# Designing a minibinder against a ribonuclease P protein

A phenylalanine on a β-strand lies at the heart of this site on the ribonuclease P protein component from Cytophagales, with a loop tyrosine and a helix arginine nearby. An 84-residue helical minibinder meets this surface with its third and fourth helices. Every structure here is a model, and every gain, loss or tie is calculated rather than measured.

Target: MKEQEYKSLPATFSKSERLKRDKRIKELFQKGSSFFLYPLLIKYMESPVPEGVNQILFSVSKKNFKRAVDRNLLRRRMFEAYRLHKHTLRSLPDQENFLLIAYIYVGKEKATYQLIERQLIAALKRLNDVKSAKT

Starting binder: HPLTPKEKLKQEAKKEFRELLKAYDKNEVSEEDLEKKVKEFVKKGLTRKEAMNILTMQAYELNSEKLYKAVGRLNDKFIKEANQ

Backbone model:
Amino acid sequence: MKEQEYKSLPATFSKSERLKRDKRIKELFQKGSSFFLYPLLIKYMESPVPEGVNQILFSVSKKNFKRAVDRNLLRRRMFEAYRLHKHTLRSLPDQENFLLIAYIYVGKEKATYQLIERQLIAALKRLNDVKSAKT
Amino acid sequence: HPLTPKEKLKQEAKKEFRELLKAYDKNEVSEEDLEKKVKEFVKKGLTRKEAMNILTMQAYELNSEKLYKAVGRLNDKFIKEANQ
């Protein structure tokens, strides 16, 4: 796979895709479902989103990484992987509902971009699968 | 205000999952014991989604790589079963 192949696809991330509203974030963490794909914790839920798009939060704990530069690096790696691969995430059957997603880095070491990308691709596939699951 | 029966069940699960995860981290119980405990609370009235979310968040609070991986494997198993 070459970098130029990725550049031929529109891989954007708009301001409306940012999960920022405190009420939505609180609801996601209180009521959302979760799974681990180490070093990622994924929280998610379906919600009416008037903006008409999925909304995403990327988080790295100050507990595991004291330096802001390290947290920003890991956030950027998760963000870039999501931006490039989000097109694989299927739309929900109900066009009024969208996903709220938090990608939380729980590793204690700085994972490479390649590992983060692999796990984020797997997380997107998992999100498609759980939308079909009954329980 | 008193807790509802569902809220009491969730609080019970939270306590038991946390203690079992601590024991797992010390090699005192097996991954099968985690699975059995989750299934126990599903029989008591939680959905599998509810039980796994409680287990996952207790593992997150304990902040252990061993727990993250074990809970991840268990979640994979349940997702595969649900998609079958």
């Amino acid at each position: 796979m070459k970098e130029q192949e990725y550049k031929s696809l529109p891989a954007t991330f708009s301001k409306s895709e940012r999960l920022k509203r405190d009420k939505r974030i609180k609801e996601l963490f209180q009521k959302g479902s979760s799974f681990f794909l180490y070093p990622l914790l994924i929280k998610y839920m379906e919600s009416p989103v008037p903006e008409g798009v999925n909304q995403i939060l990327f988080s790295v704990s100050k507990k595991n990484f004291k330096r802001a530069v390290d947290r920003n690096l890991l956030r950027r790696r998760m963000f870039e992987a999501y931006r490039l691969h989000k097109h694989t995430l299927r739309s929900l059957p109900d066009q009024e509902n969208f996903l709220l997603i938090a990608y939380i880095y729980v590793g204690k070491e700085k994972a490479t971009y390649q590992l983060i990308e692999r796990q984020l691709i797997a997380a997107l596939k998992r999100l498609n699968d759980v939308k079909s699951a009954k329980t | 205000h008193p807790l509802t029966p569902k809220e009491k069940l969730k609080q019970e699960a939270k306590k038991e999952f946390r203690e079992l995860l601590k024991a797992y981290d010390k090699n005192e119980v097996s991954e099968e014991d985690l699975e059995k405990k989750v299934k126990e609370f599903v029989k008591k009235g939680l959905t599998r989604k509810e039980a796994m979310n409680i287990l996952t968040m207790q593992a997150y609070e304990l902040n252990s790589e061993k727990l993250y991986k074990a809970v991840g494997r268990l979640n994979d198993k349940f997702i595969k079963e649900a998609n079958q």

Each round mutates the template, the best design so far, and is judged against it. Mutations always belong to the binder.

## Round 1: G72N

G72, in helix 4, only grazes the target's F36. With asparagine there, the design is predicted to bind worse. N72 hydrogen-bonds to the target's F36 backbone and R126, but binder residues K69 and I79 lose their packing. A side chain here may nudge the helix out of place.

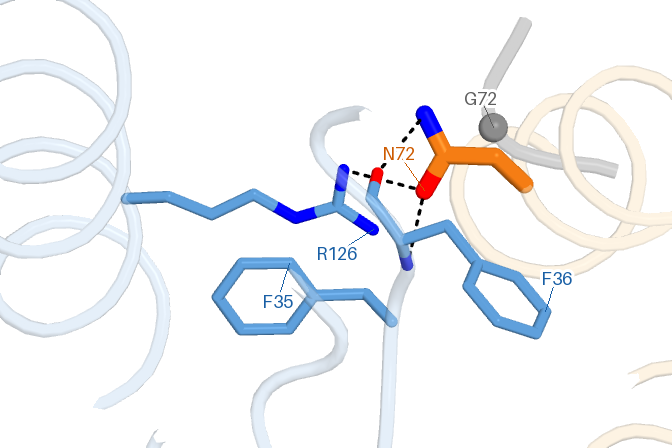
G72N near target F35, F36 and R126, with the old side chain gray, the new one orange and target residues blue. In every panel, a dashed line is a polar contact in that particular model; the text follows the consensus of the predictions, so the two can differ.

## Round 2: K69A

K69, in helix 4, rests against the target's Y38. Trimming it to alanine leaves predicted binding about the same. A69 has no lasting contact, while the binder's E65 gains a hydrogen bond to Y38, so the lysine seems dispensable.

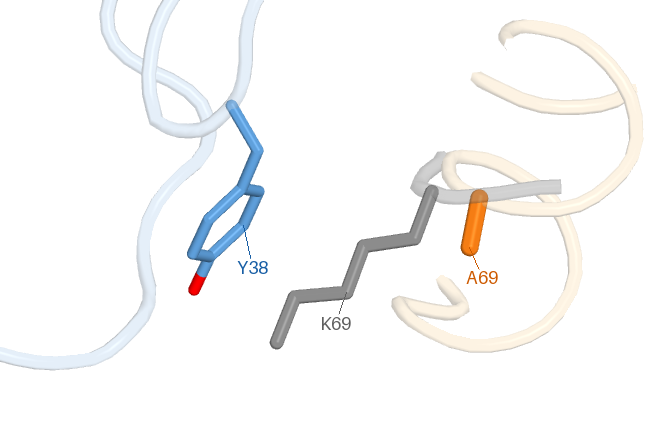
K69A beside target Y38.

## Round 3: Y60Q + I79E + A82P

Y60, in helix 3, lies against the target's L41, I104 and V106. In helix 4, I79 touches target R126 and V130, and A82 brushes the target's tail. The predicted effect is strongly negative, and no reliable complex emerges. Lost hydrophobic packing and a helix-breaking proline are both plausible causes.

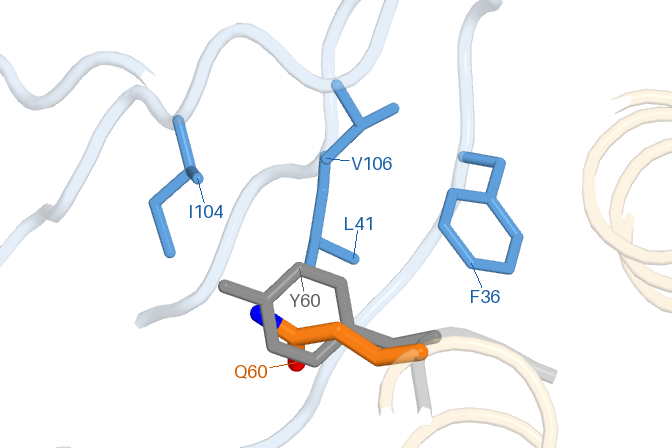
Y60Q with target F36, L41, I104 and V106.

## Round 4: Y60T + E65S + N83P

Y60 covers the same hydrophobic patch, E65 in helix 4 leans on target Y38, and N83 skims target D129 and A133. This combination underperforms badly in silico, with no trustworthy binding geometry. Threonine is probably too short to replace the ring, though the other mutations could contribute.

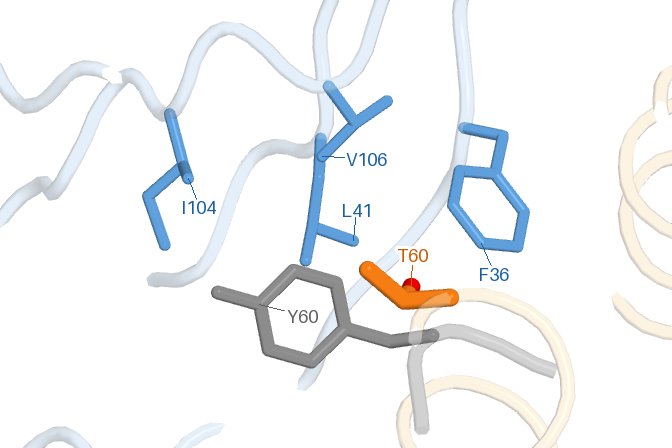
Y60T with target F36, L41, I104 and V106.

## Round 5: R48I

R48, in helix 3, makes only glancing contact with the target's last residue, T135. Isoleucine has no appreciable predicted effect. It finds no stable partner, suggesting a peripheral position.

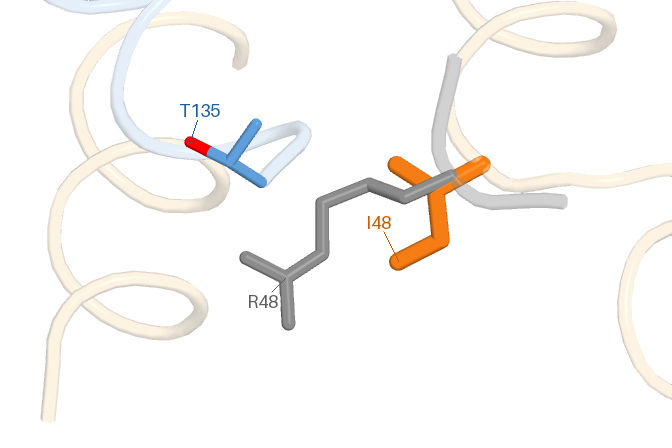
R48I near target T135.

## Round 6: R48H + N63I + D76E

R48 sits near target T135, and D76 in helix 4 forms a salt bridge with target R126. N63, in the loop between the helices, hydrogen-bonds to target N64 and, through backbone, K108. Together the mutations are predicted to impair binding. H48 has no steady partner and E76 keeps the bridge, while I63 trades its hydrogen bonds for contact with target K63. That trade is a likely cost, but it is not isolated.

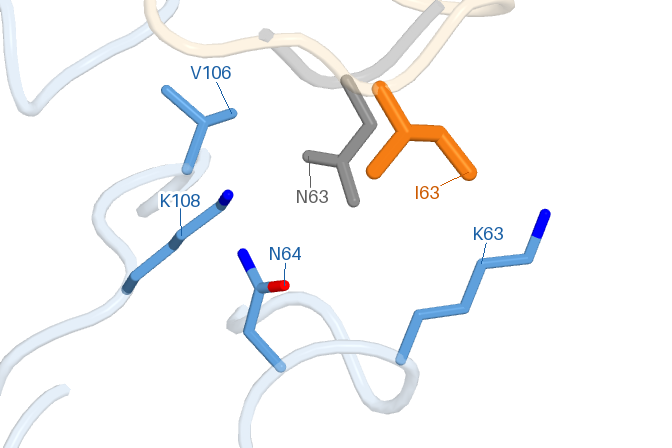
N63I among target K63, N64, V106 and K108.

## Round 7: D76E

D76, the partner of target R126, now changes alone. The predicted effect is neutral. E76 preserves the salt bridge and also lies against the arginine, so either acid seems to serve. Suspicion for round 6 shifts toward its other mutations.

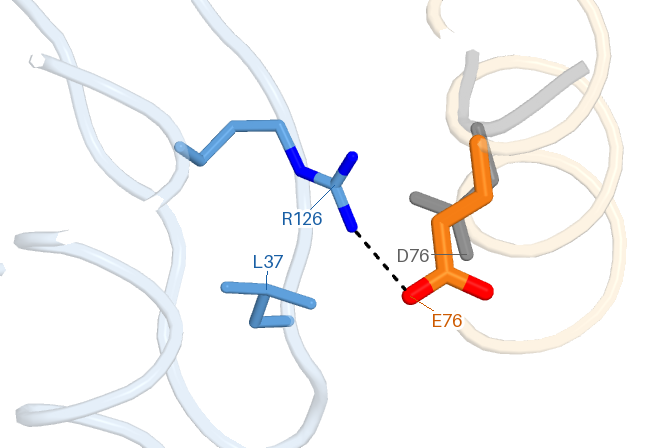
D76E with target L37 and R126.

## Round 8: R48F + A59Q + Y68F

R48 is near target T135, A59 in helix 3 sits against target F36, and Y68 in helix 4 spans target F36, Y38 and V106. The design is predicted to bind far worse and cannot be placed with confidence. Glutamine may crowd F36, or the tyrosine hydroxyl may matter; this round cannot separate them.

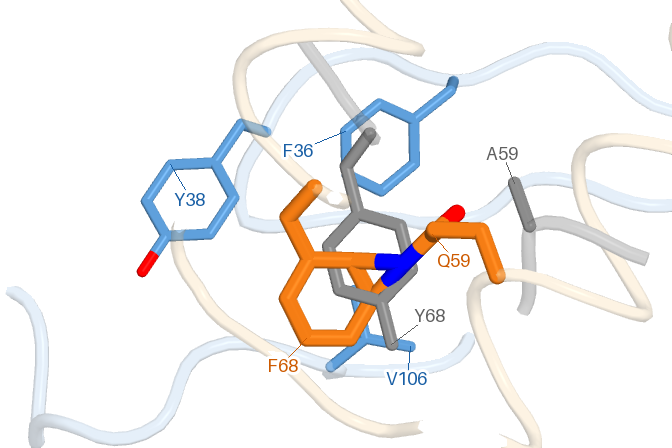
Y68F and A59Q with target F36, Y38 and V106.

## Round 9: Y60I

Y60, on target L41, I104 and V106, is the only residue changed. Isoleucine is predicted to impair binding severely, leaving no dependable model of the complex. Hydrophobicity alone appears insufficient: a short, branched side chain probably cannot cover what the flat ring does.

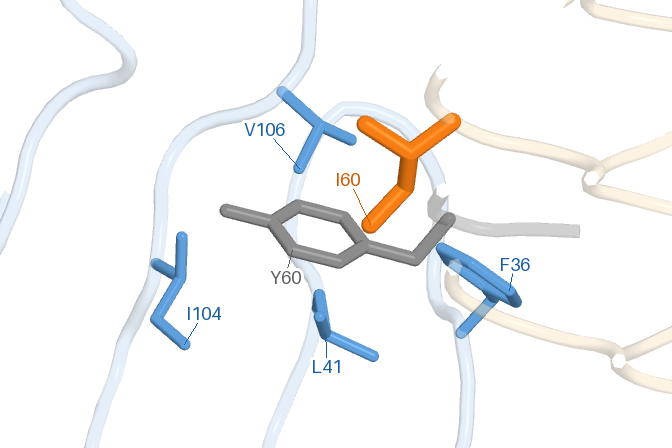
Y60I with target F36, L41, I104 and V106.

## Round 10: E65K

E65 leans on target Y38. Reversing its charge makes little difference in silico. K65 rests on the same ring, suggesting that the contact relies on the side chain's carbon stem more than on its charge.

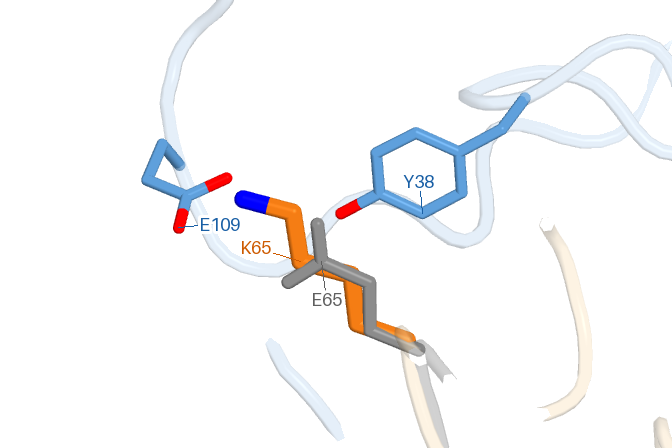
E65K near target Y38 and E109.

## Round 11: E65L

The same glutamate beside target Y38 becomes leucine. This design is predicted to bind far better and becomes the template. L65 keeps the contact, and a nonpolar side chain plausibly suits the aromatic face. Helix 3 also adjusts: binder M57 reaches target L41, and N53 gains contacts with target S33 and the S34 backbone while losing its hydrogen bond to K43.

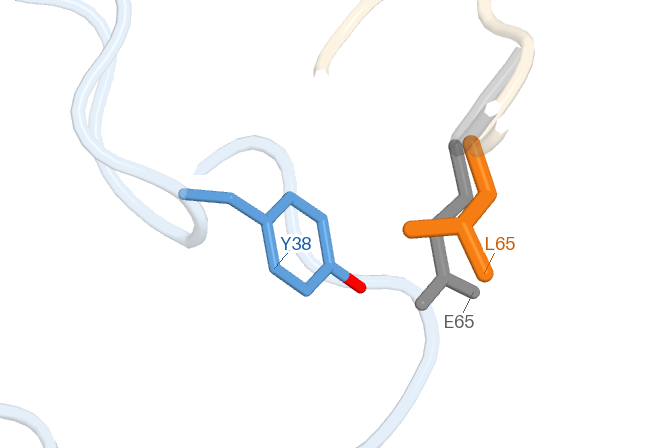
E65L against target Y38.

## Round 12: N53D

N53, in helix 3, touches target S33 and hydrogen-bonds to the G32 backbone and to both the backbone and side chain of S34. Aspartate outperforms it in silico and is carried forward alongside L65. D53 gives up the backbone bonds but keeps the one to the serine side chain and forms a salt bridge with target K43. Complementing that positive charge probably explains the gain.

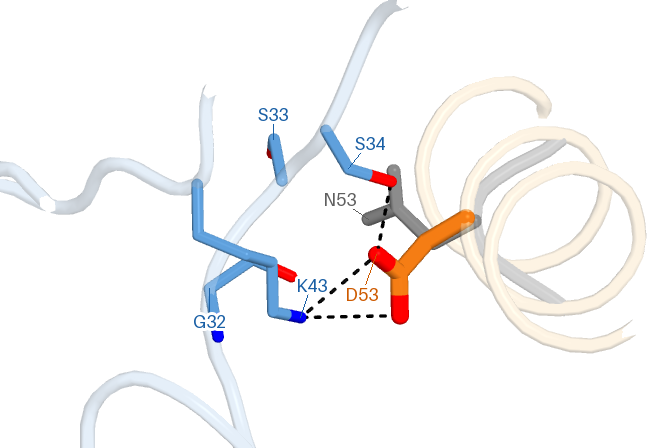
N53D with target G32, S33, S34 and K43.

## Round 13: Y68M + G72N + N75D

Y68 spans target F36, Y38 and V106, and G72 grazes F36. N75, also in helix 4, touches target F35 and hydrogen-bonds to the F36 backbone. The predicted effect is sharply negative. D75 pairs with target R126, but M68 misses Y38, N72 hardly engages F36, and binder I79 loses target F35 and V130. As in round 1, filling the glycine's space may displace the helix.

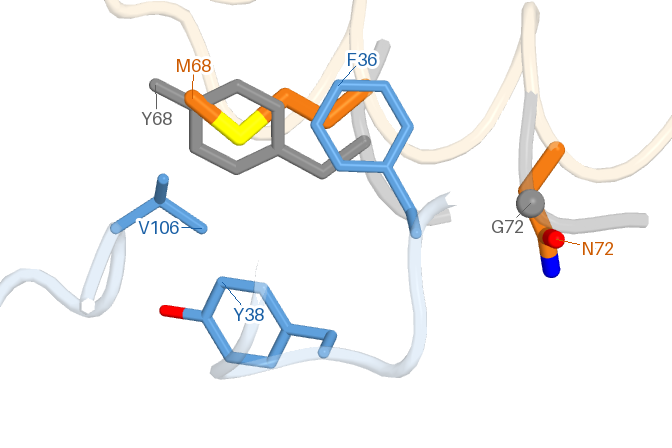
Y68M and G72N with target F36, Y38 and V106.

## Round 14: L65E + Y68M + N75D

L65 rests on target Y38, Y68 on F36, Y38 and V106, and N75 on F35 and the F36 backbone. The combination is predicted to improve binding and becomes the template, with D53 retained. E65 still touches Y38, M68 keeps the tyrosine's partners, and D75 forms a salt bridge with target R126. Binder D53 leaves target K43 for S33 and the S34 backbone.

No single mutation can take the credit, and the contacts do not explain why leucine can now be given up. The contrast with round 13 points toward G72N as the problem there, although position 65 also differs.

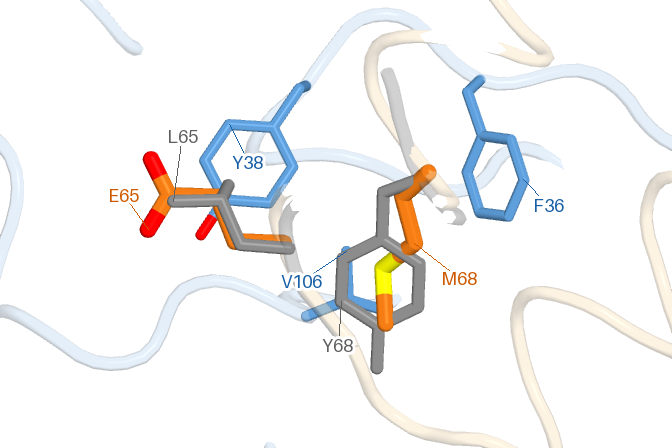
Y68M and L65E with target F36, Y38 and V106.

## Round 15: D53E

D53 hydrogen-bonds to target S33 and the S34 backbone. Lengthening it to glutamate leaves predicted binding essentially level, so aspartate stays. E53 regains the salt bridge to target K43 but loses the hydrogen bond to S33, perhaps an even exchange.

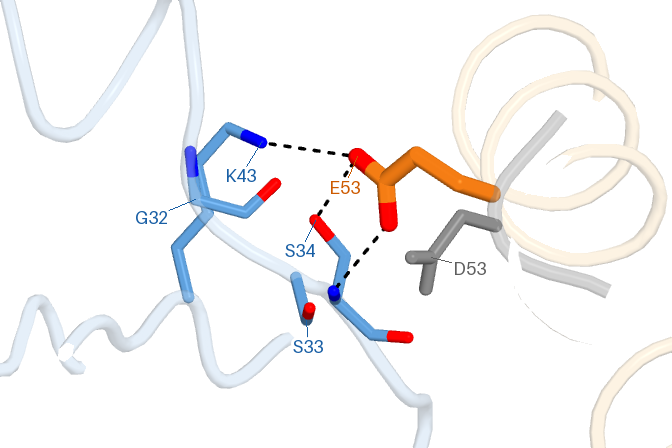
D53E with target G32, S33, S34 and K43.

## Round 16: D53N + M57D + M68Y

D53 holds target S33 and S34, M57 in helix 3 lightly touches S34, L41 and K43, and M68 spans F36, Y38 and V106. The result underperforms heavily in silico. Y68 keeps those partners and D57 pairs with target K43, but N53 retains only the S34 backbone bond and binder Y60 loses target F36. A charge beside hydrophobic L41 may be costly, as may either reversion.

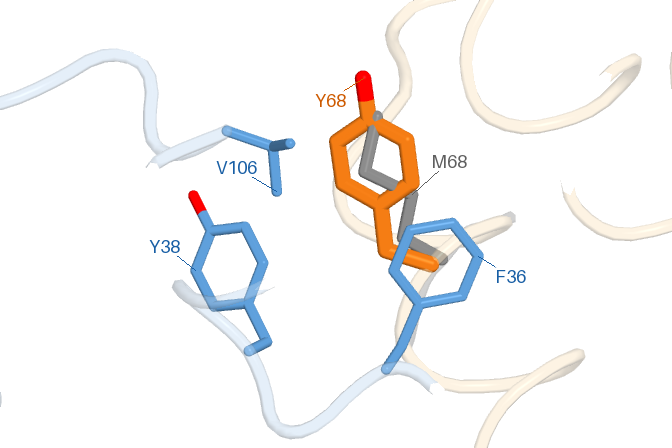
M68Y with target F36, Y38 and V106.

## Round 17: M57L

M57, at the fringe of target S34, L41 and K43, changes alone. Leucine is predicted to bind about equally well. It makes no persistent contact, so the methionine's light touch probably contributes little.

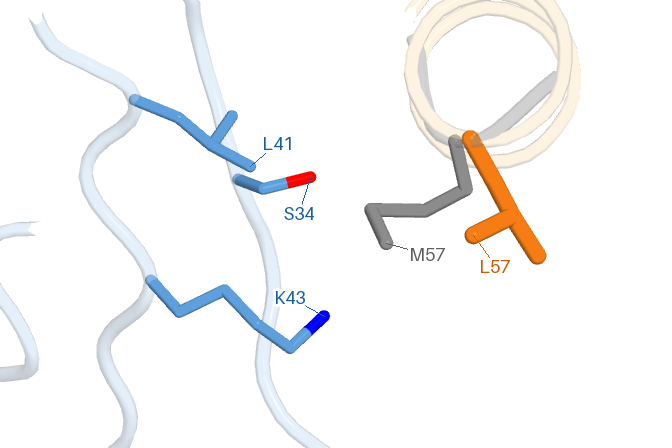
M57L near target S34, L41 and K43.

## Round 18: Y60R

In this template, Y60 lies against target F36, L41 and V106. With arginine, the design is predicted to bind much worse. R60 reaches F36 and L41 but not V106. A flexible, charged side chain seems, like the smaller replacements, a poor substitute for a ring on this nonpolar patch.

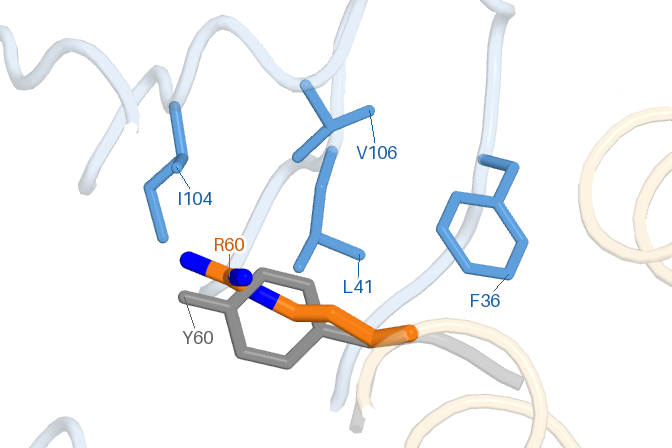
Y60R with target F36, L41, I104 and V106.

## What this target wants from a binder

The best design is that of round 14, which carries N53D + Y68M + N75D relative to the start. It is predicted to bind far better than the starting binder, with a confidently modelled interface.

Final binder: HPLTPKEKLKQEAKKEFRELLKAYDKNEVSEEDLEKKVKEFVKKGLTRKEAMDILTMQAYELNSEKLMKAVGRLDDKFIKEANQ

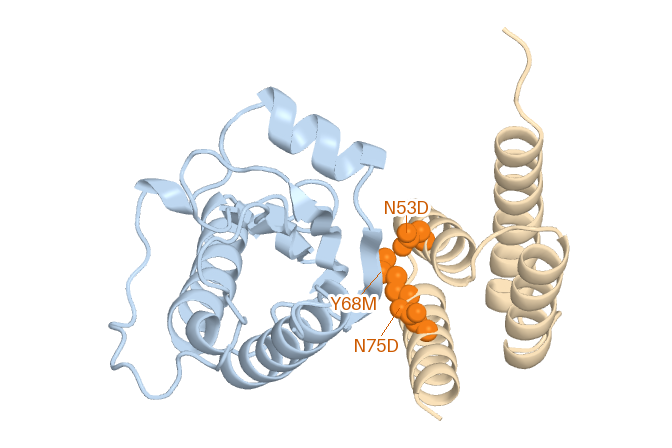
The final complex, with the target pale blue, the binder pale orange and side chains that differ from the start as orange spheres.

The predictions favor a nonpolar core around the target's F36, formed by binder T56, A59, Y60, M68 and V71. Tyrosine at 60, which also covers target L41 and V106, is the clearest preference: every design replacing it fares far worse in silico. Position 68 accommodates tyrosine or methionine reaching target F36, Y38 and V106. Position 65 meets Y38, and leucine helps there in one background, although the best design uses glutamate.

Around that core, the predictions favor acids facing this basic target: aspartate or glutamate at 53, near target S33, S34 and K43, and an acid near R126, supplied by D75 in the best design. Binder positions 48 and 69 tolerate the single substitutions tried, as does 57 with leucine.

Avoid replacing Y60 or putting asparagine in place of G72. On weaker evidence from combined mutations, keep A59 small, N63 able to hydrogen-bond, position 57 uncharged and helix 4 free of proline. An added hydrogen bond or salt bridge does not guarantee better predicted binding, especially when nearby packing is lost.